The target is the Rap1a immunity protein domain-containing protein from Pectobacterium.

Target sequence: MKRLLLVGMLGLSFDTLATETVGNFSDGNDLNQWIKASKKIDQGIESNSDYLIHSRLVGYTTAIFDVGSNANLVCAQISNGVAVEQIVDIVGNYVEKHPEERSKSASRIAMDALIQAFPCKEK

Starting nanobody, numbered sequentially along the chain: DVQLVESGGGLVQAGGSLRLSCAASGFRVGTSEMYWGRQAPGKGREWVSGIRFGRRGTAYASSVKGRFTISRDNAKNTLYLQMNNLKPEDTALYYCAKLEDFIGGPEIYWGQGTQVTVSS

Modelled complex:
Amino acid sequence: MKRLLLVGMLGLSFDTLATETVGNFSDGNDLNQWIKASKKIDQGIESNSDYLIHSRLVGYTTAIFDVGSNANLVCAQISNGVAVEQIVDIVGNYVEKHPEERSKSASRIAMDALIQAFPCKEK
Amino acid sequence: DVQLVESGGGLVQAGGSLRLSCAASGFRVGTSEMYWGRQAPGKGREWVSGIRFGRRGTAYASSVKGRFTISRDNAKNTLYLQMNNLKPEDTALYYCAKLEDFIGGPEIYWGQGTQVTVSS
């Protein structure tokens, strides 16, 4: 999934760049905030809302995993025993290590993290 | 590298109390679905109590409800079972367990267990 920018200047080439008119609900700053809620739970200093936020992180990251797997972008075999907690940690660690990417959409960041962790065989 | 180590079992008289502990490593107790089970001699494994990840819901087998309390300490990564008003029929090997959500389906990891013996 790539962002194609639509360039609306007169006289530009027929090669179309993707428009930026579509939006996203969440970005890397939102992911980082959700990860912080999960860490509060681990530390025993959580509020009840932190469990709700953690559940959002789990649902988001596993949904992106499923999309990437079905699209043959993320290749994790059942026999390798990949757990939901590992998926969440892969995305969380990536977000922590890449603060420069936090303005990007959460789905792009999560997908990039999962592709890196579970590369498919190259053709 | 999921590990579950139970402790706190022992010999106790009927009506007494014990507190079992399950020290966990390789995963986070606070966001996991976890259980206590038991196995009496010559019997199959029986579910005793559970606690859900991301919610504060607890559940108990009818045979222990009102006498046993499941809890956890997230900072210590430890699960507990407080057992009060123990009866001889509570005598069993008690296991801590974790539900692991794998791609392709969930699996259950069990600890080695701690023996609880209730004398009449």

All structures and binding outcomes described here are computed predictions, not measurements.

## Variant 1: F27L/G30N

Annotation for F27L/G30N: predicted to be strongly affinity-reducing relative to the starting nanobody, which is the initial reference. In the binder's CDR1, Phe27 only grazes target Glu85, and Gly30 lies just within reach of target Ile41 and Tyr51. The variant cannot be placed reliably on the target, so its contacts offer no explanation, and neither replacement can be singled out.

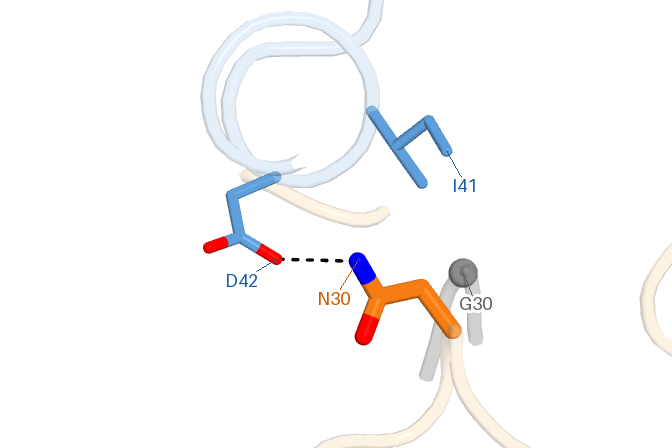
G30N near target Ile41 and Asp42, with the old side chain in gray, the new one in orange and target residues in blue. Throughout, dashed lines are the polar contacts of just the one model drawn; the text counts only contacts that most of the models share.

## Variant 2: T31I/F102T

If T31I/F102T is applied to the binder, binding is predicted to go down. In the reference, Thr31 of CDR1 rests against target Ile41 and His54, while Phe102 of CDR3 covers target Gly81, Val82 and Ala83. Either patch could be disturbed, but the variant's binding mode is too uncertain to tell. Both replacements are dropped.

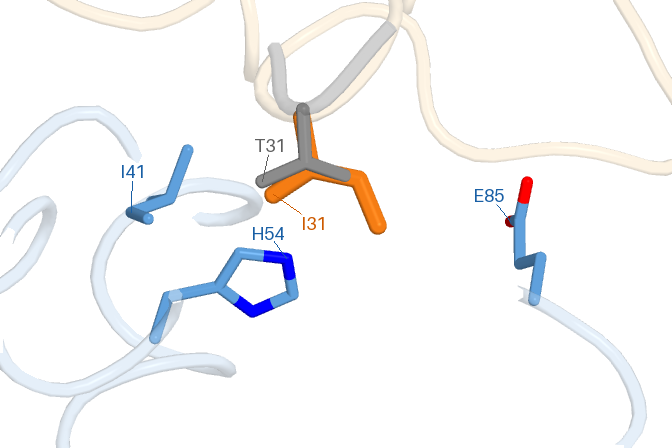
T31I beside target Ile41, His54 and Glu85.

## Variant 3: T31R

If T31R is made, the binder is expected to bind the target far better. Arg31 gives up threonine's contact with target Ile41, still lies against His54, and forms salt bridges with Asp42 and Asp89. The gain probably comes from a long, positively charged side chain reaching carboxylates that the short, neutral threonine leaves unused. This variant becomes the reference.

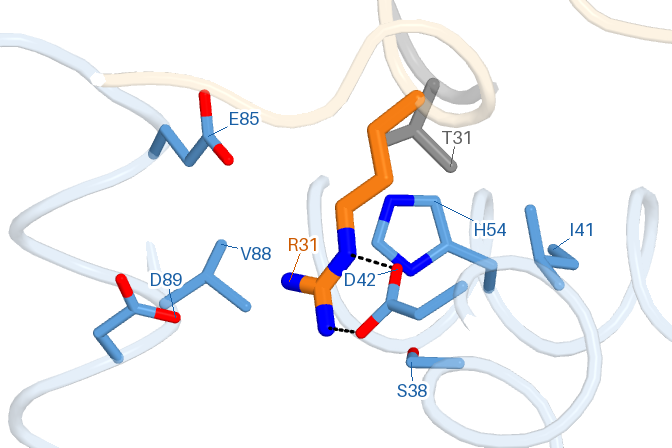
T31R among target residues including Ile41, Asp42, His54 and Asp89.

## Variant 4: D101R

Annotation for D101R: predicted to be affinity-enhancing. Both residues at this CDR3 position touch target Val84 and share a backbone-to-backbone hydrogen bond with it. Elsewhere, binder Arg28 loses its backbone hydrogen bond to target Glu85, so direct contacts do not explain the gain. Exchanging a negative charge for a positive one may suit a target surface that carries Glu85 and Asp89. D101R joins T31R in the reference.

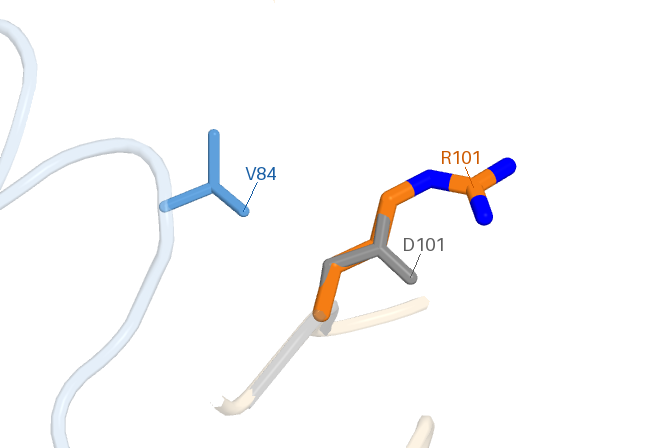
D101R next to target Val84.

## Variant 5: R31Y/I103V

Applying R31Y/I103V makes predicted binding go down. Tyr31 hydrogen-bonds to the backbone of target Ser38 and contacts Ser38, Ile41, Asp42, His54 and Glu85, but it cannot form arginine's salt bridges. In CDR3, the shorter Val103 loses isoleucine's contacts with target Ala76 and Ile78. Lost charge pairing is a plausible cause, although this variant alone cannot separate the replacements. The reference is unchanged.

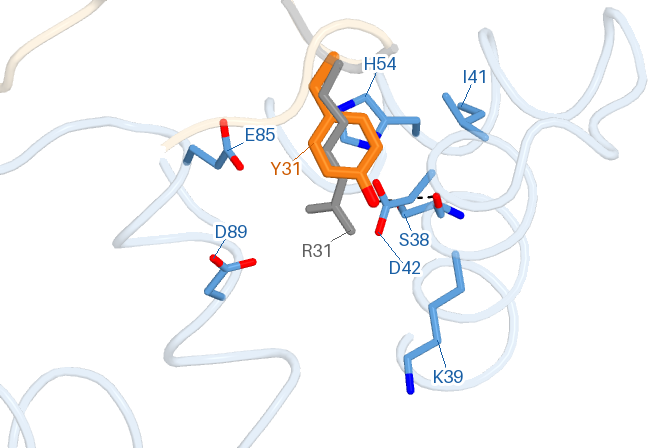
R31Y with target residues including Ser38, Asp42, His54 and Asp89.

## Variant 6: F102L/I103V

With F102L/I103V, the binder is predicted to bind about equally well. Leu102 still meets target Gly81 and Ala83 but no longer Val82. Val103 falls short of target Ala76 and Ile78, yet keeps the packing against Phe65 and Val82 and the backbone hydrogen bond with Val82. Binder Arg28 regains its backbone bond to target Glu85.

The reference stays as it is. Because Val103 is tolerated here, R31Y looks the likelier cause of the previous decline.

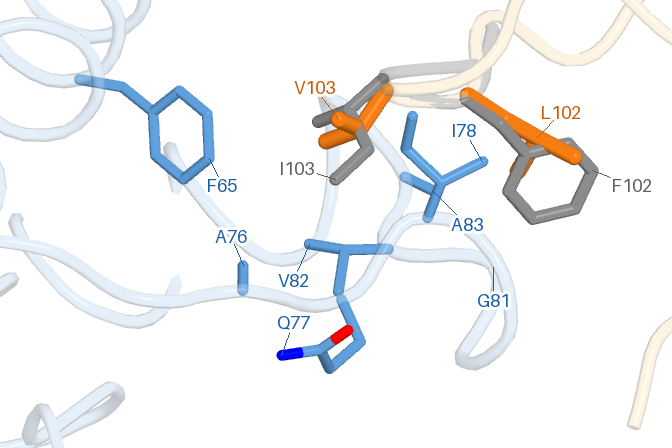
F102L and I103V facing target Phe65, Ala76, Ile78 and Gly81 through Ala83.

## Variant 7: E100L

Annotation for E100L: predicted to be affinity-reducing. Glu100 of CDR3 leans on target Ala83, whereas leucine finds no lasting partner on the target. Binder Arg28 also loses its packing against target Glu85 and its salt bridges with Glu85 and Asp89. A new hydrogen bond from Arg28 to the backbone of target Asp42 and a salt bridge from binder Lys98 to target Glu85 apparently fail to compensate. Glu100 is kept, a reminder that removing a negative charge near an acidic surface does not always help.

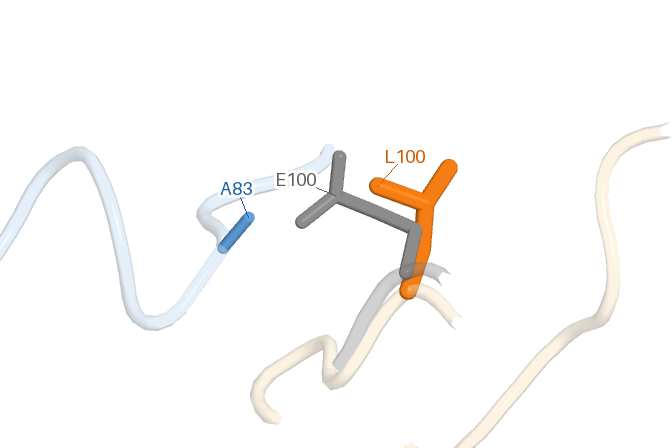
E100L near target Ala83.

## Variant 8: G30V/G54L

If G30V/G54L is applied, modelled binding goes down sharply. Val30 now presses against target Ile41, and Leu54 of CDR2 against target Tyr51, residues that the glycines only brush. Meanwhile, Asn74 in the binder's framework loses its hydrogen bonds to target Glu46, Tyr51 and the Ile41 backbone. Bulk at one or both positions may hold these polar partners apart, costing more than the new packing provides. Both glycines stay.

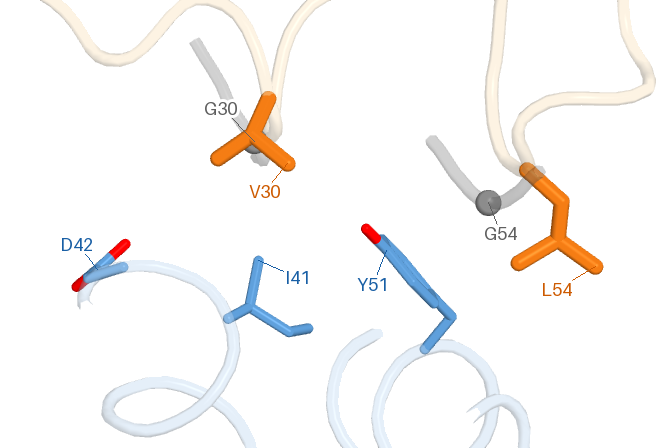
G30V and G54L beside target Ile41, Asp42 and Tyr51.

## Variant 9: R101Y

If R101Y is made, the binder is predicted to bind the target worse. Tyr101 preserves both the backbone hydrogen bond and the packing with target Val84, so the contacts again leave the difference unexplained. Arginine outperforms both the negative aspartate and the neutral tyrosine, which is consistent with longer-range attraction to the acidic surface. Arg101 remains in the reference.

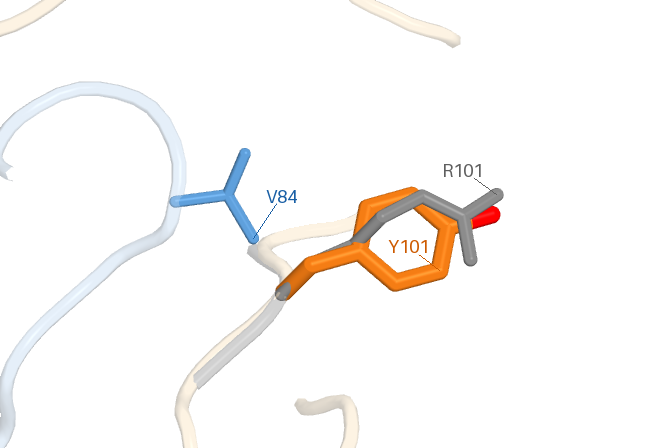
R101Y next to target Val84.

## Variant 10: F102L

Annotation for F102L: predicted to be roughly affinity-neutral. Leucine again keeps the contacts with target Gly81 and Ala83 and loses the one with Val82, while binder Arg28 recovers its backbone hydrogen bond to target Glu85. The aromatic ring seems dispensable when another sizeable hydrophobic side chain covers this loop. With no clear gain, the reference keeps Phe102.

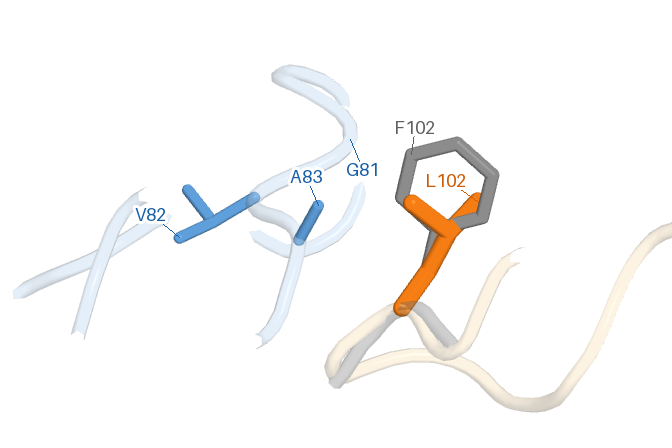
F102L against target Gly81, Val82 and Ala83.

## Variant 11: R28K/G54A

When R28K/G54A is applied, binding is expected to go down. In the reference, Arg28 of CDR1 lies against target Asp42 and Glu85 and forms salt bridges with Glu85 and Asp89. Lys28 retains only the packing against Asp42. Ala54, like the glycine it replaces, hardly reaches target Tyr51.

Lysine conserves the charge, so arginine's broad guanidinium group may be what spans these carboxylates, though a cost from G54A cannot be excluded. Neither replacement is kept.

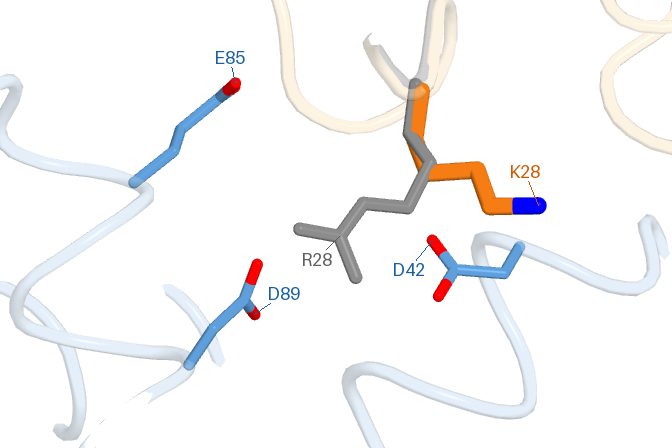
R28K facing target Asp42, Glu85 and Asp89.

## Variant 12: R55P

If R55P is made, the binder is predicted to bind about as well as before. Arg55 of CDR2 only skims target Asn48, whereas proline settles against Asn48 and Tyr51, and binder Phe53 gains a contact with target Ile41. However, binder Asn74 loses its hydrogen bonds to target Glu46 and Tyr51. The gains and losses may roughly cancel, and the reference is unchanged.

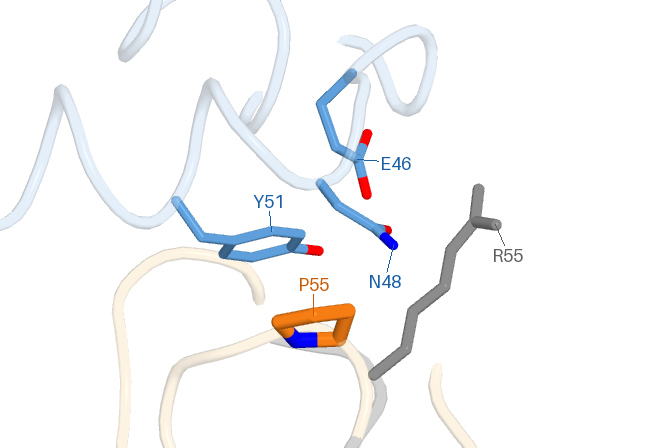
R55P near target Glu46, Asn48 and Tyr51.

## Variant 13: F53P/F102L

Annotation for F53P/F102L: predicted to be affinity-enhancing. Pro53 in CDR2 sits against target Tyr51, as Phe53 does in the reference. Leu102 holds target Gly81 and Ala83 without Val82, and the backbone bond from binder Arg28 to target Glu85 returns.

F102L alone produces the same contact changes and is about neutral, so the gain points to F53P, by itself or together with the leucine. Proline restricts the backbone and may steady CDR2 in a suitable shape, though the contacts do not show this. Both replacements enter the reference.

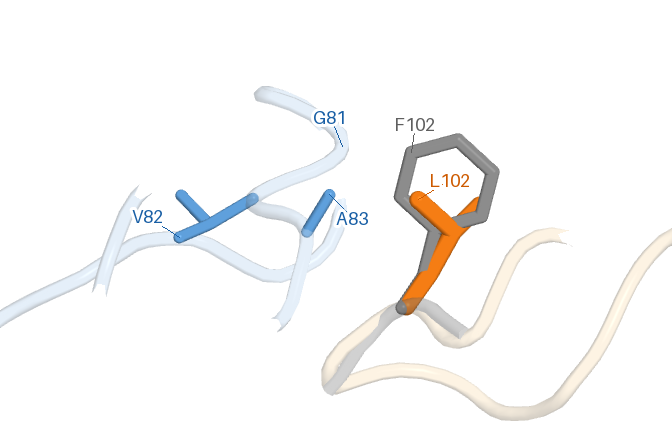
The F102L replacement of this pair, with target Gly81, Val82 and Ala83.

## Variant 14: I103V

If I103V is applied to the binder, predicted binding stays essentially flat. Valine, one carbon smaller, loses touch with target Ala76 and Ile78 but maintains the packing against Phe65 and Val82 and the backbone hydrogen bond with Val82. As in variant 6, the retained contacts appear to matter more than those needing isoleucine's extra reach. The reference keeps Ile103.

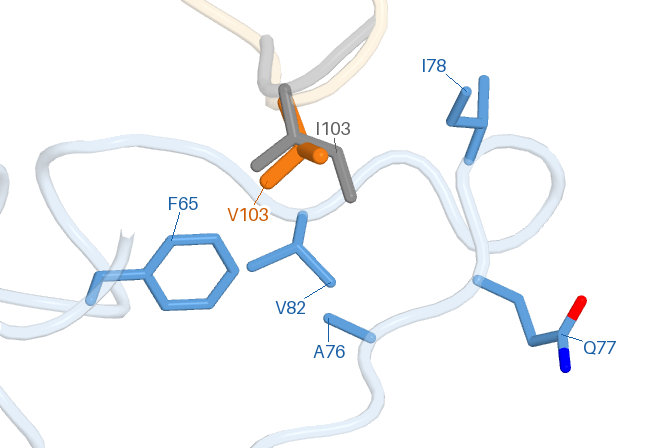
I103V among target Phe65, Ala76, Gln77, Ile78 and Val82.

## Variant 15: G30L/R101L

If G30L/R101L is made, the binder is expected to bind far worse. In the reference, Gly30 lightly touches target Ile41 and Tyr51, and Arg101 pairs with the backbone of target Val84. The variant yields no dependable bound structure for comparison. Crowding at position 30 and loss of charge at 101 would each fit earlier results, but their shares are unknown. Neither replacement is carried forward.

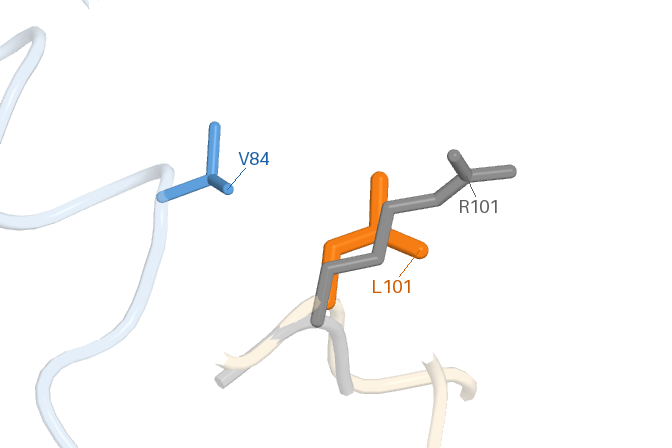
R101L near target Val84.

## The best design and what the target favors

The best design of the series is variant 13, which carries T31R/F53P/D101R/F102L. It has a confidently modelled interface and is predicted to bind far better than the starting nanobody.

Final sequence: DVQLVESGGGLVQAGGSLRLSCAASGFRVGRSEMYWGRQAPGKGREWVSGIRPGRRGTAYASSVKGRFTISRDNAKNTLYLQMNNLKPEDTALYYCAKLERLIGGPEIYWGQGTQVTVSS

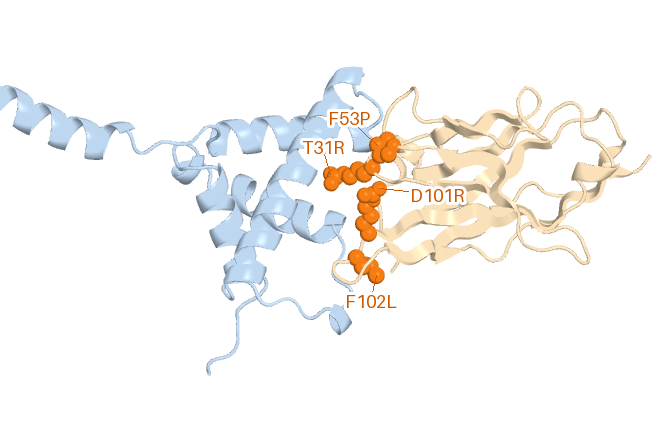
The whole final complex, with the target in pale blue, the binder in pale orange and the side chains that differ from the start as orange spheres.

Above all, the predictions favor arginines facing the target's acidic patch. Binder Arg28 pairs with target Asp42, Glu85 and Asp89, and binder Arg31 with Asp42 and Asp89. Arginine is also preferred at binder position 101, probably for its charge.

In CDR3, the favored designs hydrogen-bond the backbones of residues 101 and 103 to target Val84 and Val82, respectively, with hydrophobic side chains alongside: phenylalanine or leucine at 102, and isoleucine or valine at 103. Around target Tyr51, the best design packs Pro53 against the tyrosine and hydrogen-bonds to it through framework Arg72 and Asn74, the latter also reaching target Glu46 and the Ile41 backbone.

The predictions argue against giving up the arginines at binder positions 28, 31 and 101, and against leucine in place of Glu100. They also suggest leaving Gly30 alone, since every variant that enlarges it fares far worse, although each carries a second replacement. On this surface, extra packing appears to be a poor trade when it costs salt bridges or hydrogen bonds.